# Fitting a nanobody to a polar helical surface

How does a binder grip helices covered in charged and polar side chains? Burying such groups strips away their water, so they need well-placed partners in return. The site considered here, on a WXG100 family type VII secretion target from Nocardioides, is rich in acids and has only scattered nonpolar patches.

Target: MTVNLTHDSMRRAIAALAKASHQLAEDSARADLRVTAFLDSGWSGVAAERFDEAWQEWKTAAEQVQDGLTSMSELVKAAHADLVHQDDESQRRLDSLAQRLVDRLG

Starting nanobody: QVQLVESGGGLVQAGGSLRLSCAASGFTSGIYSMRWYRQAPGKEREWVAAISSRSGNTYYADSVKGRFTISRDNAKNTVYLQMNSLKPEDTAVYYCNVQARTPSGRSRDYWGQGTQVTVSA

Numbering runs sequentially along each chain, not by an antibody scheme. All structures and binding effects are model predictions, and experiments might show otherwise. Each variant is compared with its parent, the best design so far.

## CDR2 and the surface around target Asp67

With S55R and Y59G, both in CDR2, the first variant is expected to be a far weaker binder. No reliable pose emerges. In the parent, Ser55 hydrogen-bonds to target Asp67, while Tyr59 rests against target His22, Ala25 and Gln66 and hydrogen-bonds to Asp67, Thr70 and the Gln66 backbone. Glycine cannot replace that side chain, though the bulky arginine may also interfere.

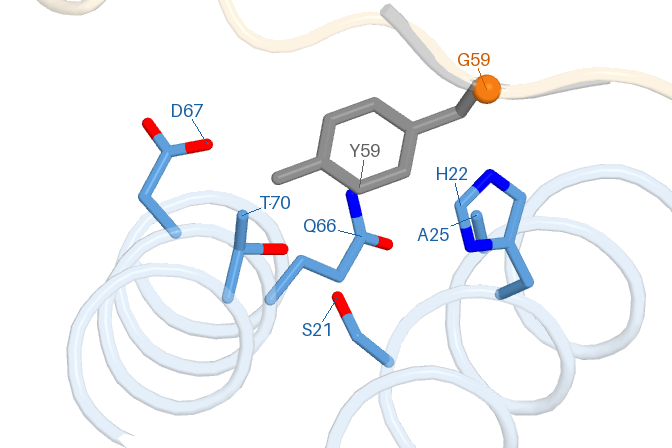
Y59G on the parent's pose near target His22, Gln66 and Asp67, with the old side chain gray, the new residue orange and the target blue. Here and below, any dashes link polar atoms that lie close in one sampled model; the description keeps to bonds found in a majority of the models.

Y59M with S107A in CDR3 also gives a much weaker predicted binder. Met59 keeps contact with target Gln66 but loses tyrosine's hydrogen bonds, suggesting that hydrophobic bulk is insufficient. Ala107, like serine, only grazes target Gln56 and Thr60.

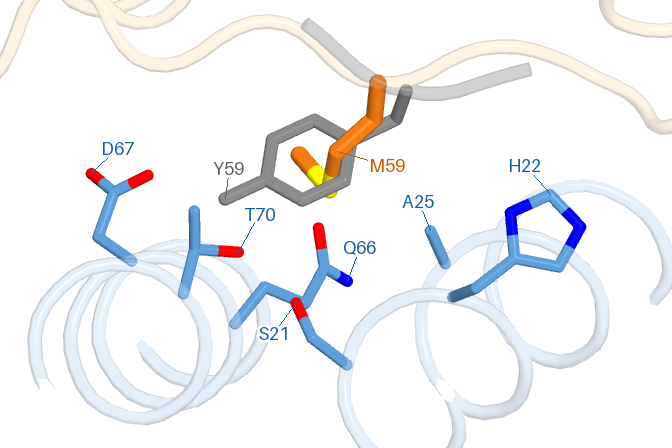
Y59M among target Ala25, Gln66 and Asp67.

Combining S52K in CDR2 with D109N in CDR3 should weaken binding greatly. The complex cannot be placed with confidence. The parent's Ser52 hydrogen-bonds to target Asp67, and its Asp109 forms a salt bridge with target Lys59 despite lying near Asp32. Either loss could matter.

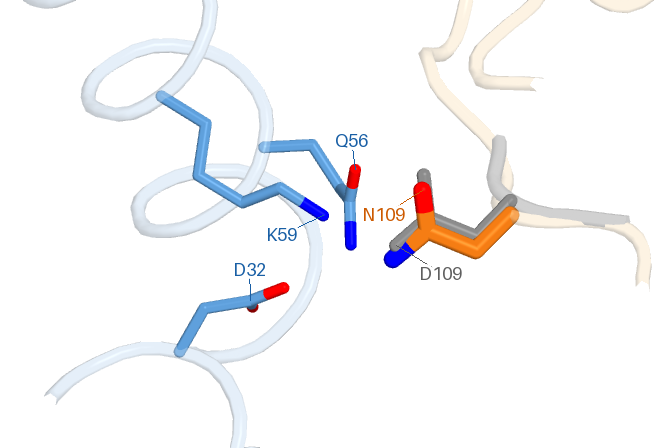
D109N on the parent's pose beside target Asp32 and Lys59.

N57K in CDR2, paired with S107P, leaves predicted binding about the same. Lysine gives up asparagine's hydrogen bond to target Asp67 but stays against Thr70 and reaches Glu74 for a salt bridge. Pro107 meets target Gln56. Gains and losses may cancel.

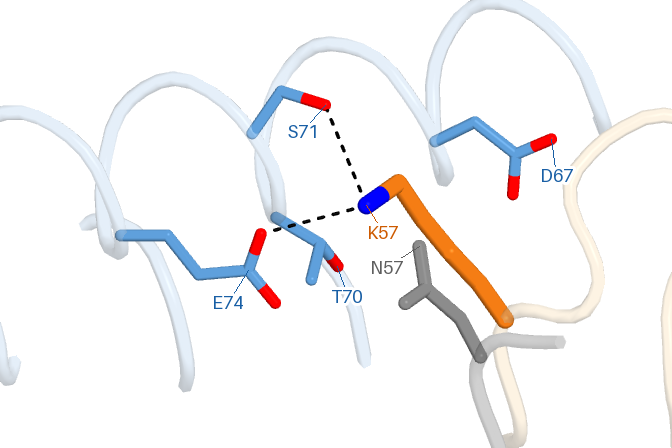
N57K with target Asp67, Thr70 and Glu74.

The variant carrying Y59N and S107D is expected to bind more weakly. Asp107 gains a hydrogen bond to target Thr60, but Asn59 retains only the contact with Ala25. Asparagine seems too short to reach tyrosine's polar partners.

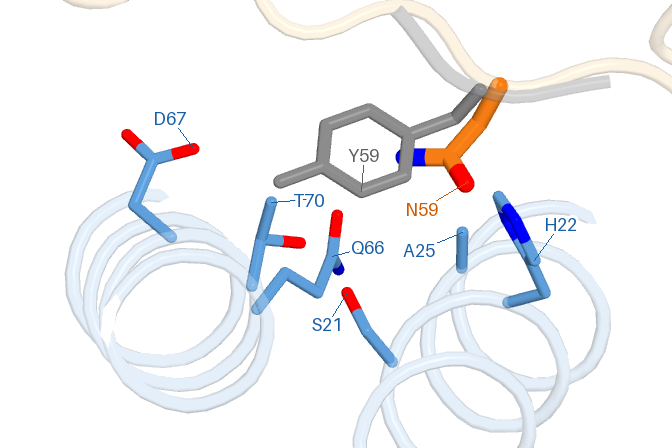
Y59N near target Ala25, Gln66 and Asp67.

## The edges of the site and the CDR3 contact

S33A in CDR1 and T58I in CDR2 together make little predicted difference. Alanine loses serine's faint contact with target Glu63, and isoleucine, like threonine, only brushes target His22. Both positions look peripheral.

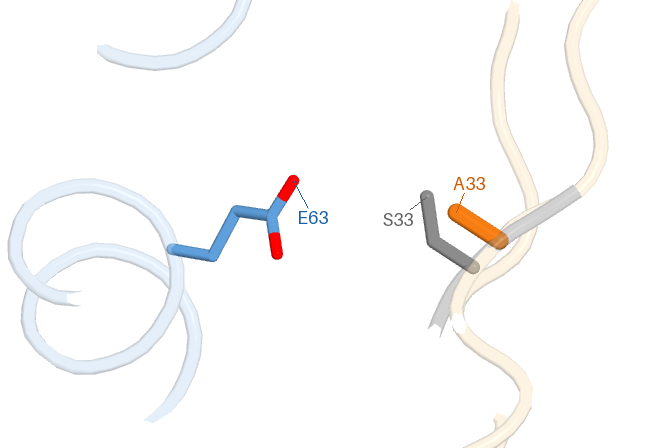
S33A beside target Glu63.

For Y32S in CDR1 with S107Y, the expectation is again an equivalent binder. Residue 32 remains at the fringe of target Glu63, while Tyr107 lies against target Glu57 and Thr60. Added contact need not bring a net gain.

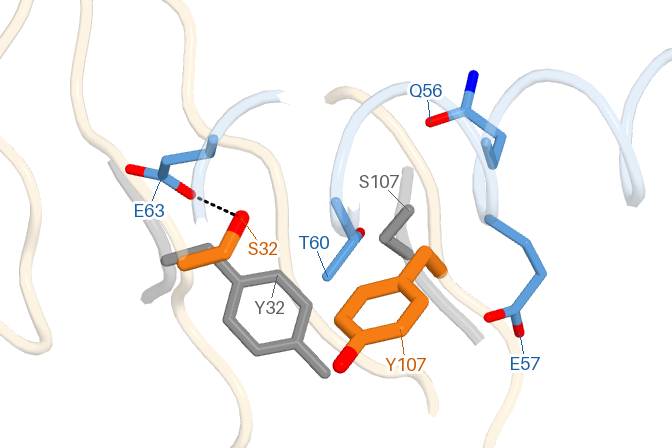
S107Y and Y32S with target Glu57, Thr60 and Glu63.

Y59R and S107R yield a variant expected to be a stronger binder, and it becomes the parent. Arg59 spans tyrosine's patch, also touches target Ser21, hydrogen-bonds to Gln66 and forms a salt bridge with Asp67. Arg107 turns a marginal contact with target Thr60 into packing and a hydrogen bond. Long side chains with donor tips plausibly suit this acidic surface, although the two contributions cannot be separated.

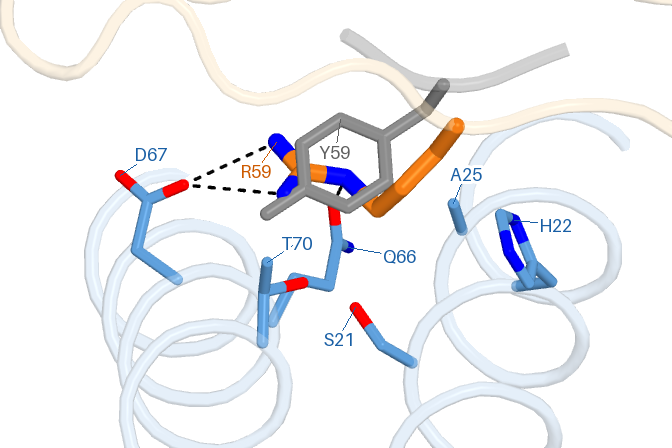
Y59R among target Ser21, Gln66 and Asp67.

## The patch between target His22 and Thr70

Adding S55G and R59N is predicted to make a far weaker binder. No dependable pose remains. Glycine removes the hydroxyl that bonds to target Asp67, and asparagine lacks the reach and charge for arginine's salt bridge to the same acid.

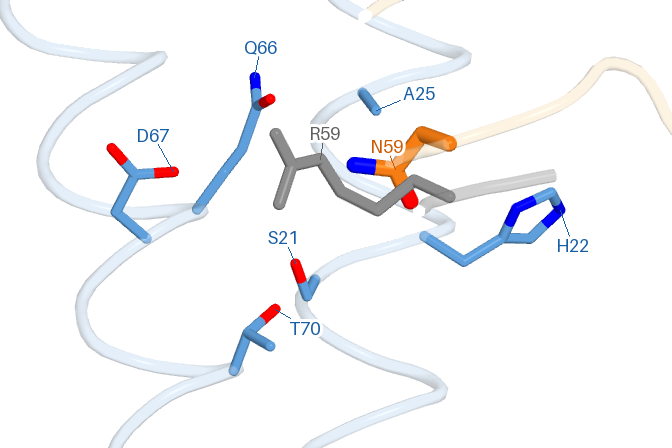
R59N near target Gln66 and Asp67.

R59Y with A100V in CDR3 is expected to weaken binding. Tyrosine recovers its original hydrogen bonds in place of the salt bridge, and residue 100 has no lasting target contact in either form. Elsewhere, framework contacts with target His22, Glu26 and Arg34 are lost. Which change is responsible is unclear.

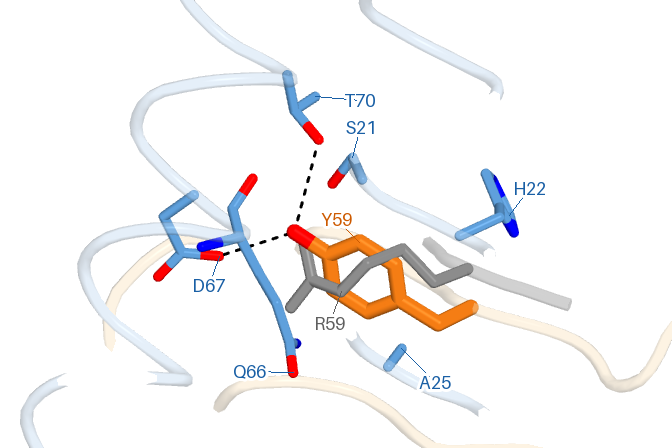
R59Y with target Gln66, Asp67 and Thr70.

From R59S and D109Y, a much weaker binder is predicted. Its placement is uncertain. Serine is probably too small for arginine's patch, and the pair removes the charges that engage target Asp67 and Lys59.

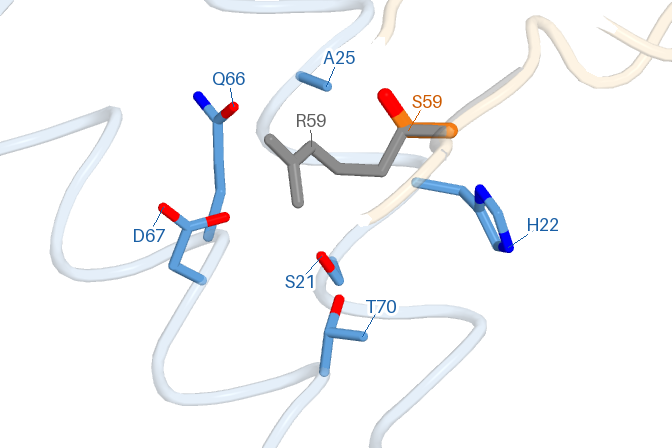
R59S on the parent's pose near target Ala25, Gln66 and Asp67.

The S33K and N57H variant should likewise bind far more weakly. It has no convincing pose. Larger side chains replace Ser33, at the edge of target Glu63, and Asn57, against Thr70. Crowding is possible, but the contacts do not establish a cause.

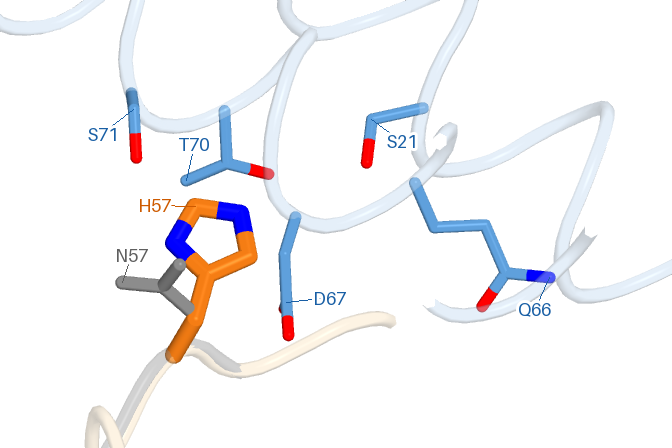
N57H on the parent's pose beside target Asp67 and Thr70.

T58D with R59Y is expected to give a stronger binder, and both changes carry forward. Tyr59 replaces the salt bridge with hydrogen bonds to target Asp67, Thr70 and the backbone of Gln66 and Asp67. Asp58, like threonine, only skims target His22, so its contacts explain little. R59Y has now appeared with opposite outcomes, showing why a change cannot be judged apart from its companion.

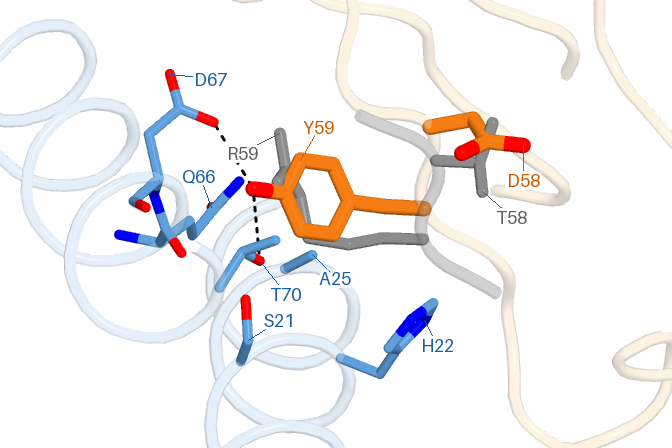
R59Y and T58D with target His22, Gln66, Asp67 and Thr70.

## Around target Glu63 and Gln66

With R35N in CDR1 and S52H, predicted binding strengthens, making this the new parent. Asn35 gives up arginine's salt bridge to target Glu63 and has no stable contact. Where this parent's predecessor had only a faint Ser52 contact with target Asp67, His52 nestles against Glu63, Gln66 and Asp67 and hydrogen-bonds to the latter two. A compact polar ring may fill this space better, though neither change is tested alone.

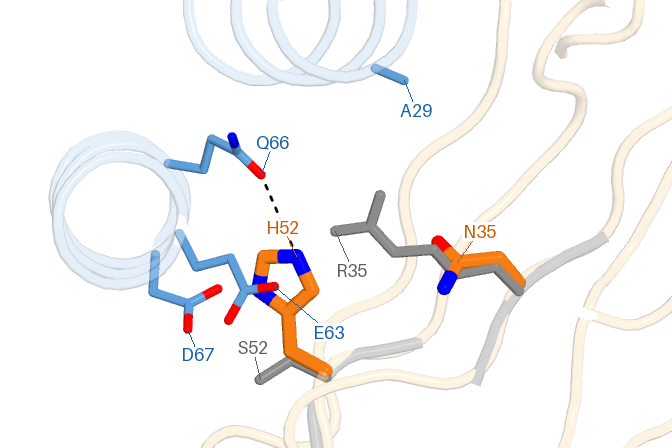
S52H and R35N with target Glu63, Gln66 and Asp67.

H52R plus R107Y is expected to be a weaker binder. Arg52 keeps contact with target Glu63 and a hydrogen bond to Gln66 but loses Asp67. Tyr107 still bonds to target Thr60, yet forfeits the salt bridge that Arg107 makes with Glu63 in the parent. Nearby acids evidently do not guarantee arginine a salt bridge.

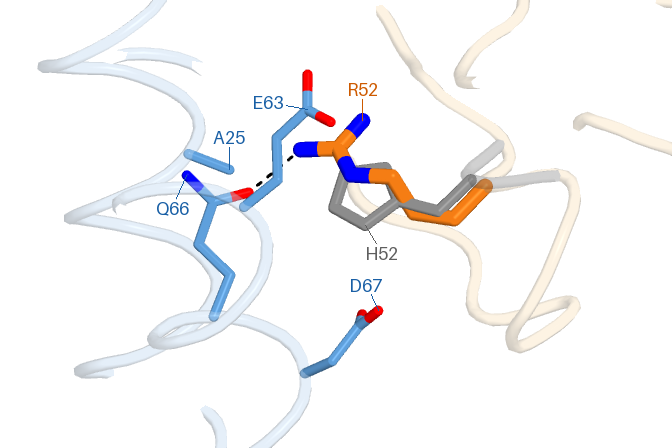
H52R near target Glu63, Gln66 and Asp67.

Y59E and D109N produce a far weaker predicted binder. No trustworthy pose is found. Glutamate would put negative charge near target Asp67, where tyrosine donates a hydrogen bond, and Asn109 cannot keep the salt bridge to target Lys59.

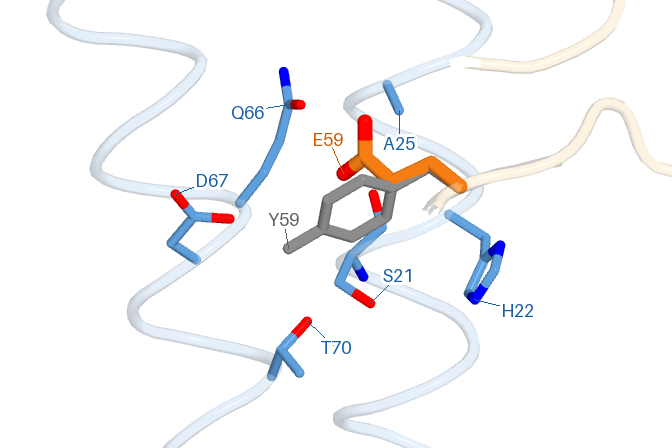
Y59E on the parent's pose near target Gln66, Asp67 and Thr70.

Y32R with D58N is expected to bind much more weakly. The pose shifts: Arg32 forms a salt bridge with target Asp52, as does Arg107, whereas Tyr32 only grazed Thr60 and Glu63. Residue 58 loses its faint contact with target His22, binder His52 leaves Gln66, and framework Tyr37 leaves Leu33. The new charge pairs may draw the nanobody away from a better fit.

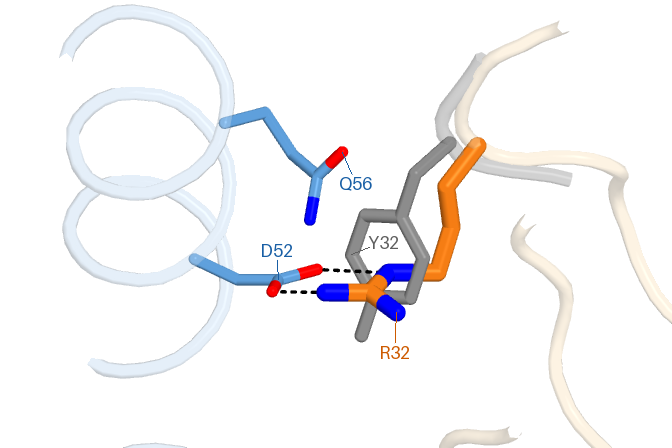
Y32R with target Asp52 and Gln56, the parent overlaid on the new pose.

## What the site asks of a binder

The best design carries R35N, S52H, T58D and S107R. It has a confidently modelled interface and is expected to be a far stronger binder than the starting nanobody.

Final nanobody: QVQLVESGGGLVQAGGSLRLSCAASGFTSGIYSMNWYRQAPGKEREWVAAIHSRSGNDYYADSVKGRFTISRDNAKNTVYLQMNSLKPEDTAVYYCNVQARTPSGRRRDYWGQGTQVTVSA

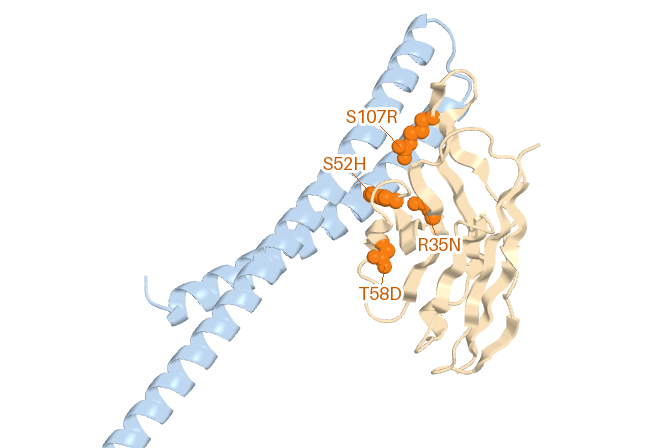
The final complex, with the target pale blue, the binder pale orange and side chains that differ from the start as orange spheres.

The predictions favor a CDR2 that surrounds target Asp67 with hydrogen-bond donors: His52, Ser55, Asn57 and a large residue at 59 that both packs and bonds, tyrosine or, depending on context, arginine. In CDR3, they favor Arg107 facing target Thr60 and Glu63, and keeping Asp109 opposite Lys59. Framework Tyr37 and Trp47, never varied, supply aromatic cover for target Leu33 and the Ala25 to Ala29 patch. Binder Asn35 and Asp58 belong to the best design without a clear contact role.

The predictions argue against small, purely hydrophobic or acidic residues at binder position 59, lysine or arginine at 52, replacing Ser55 or Asp109, and new charges that may shift the pose. Because every variant combines changes, each of these preferences remains an inference.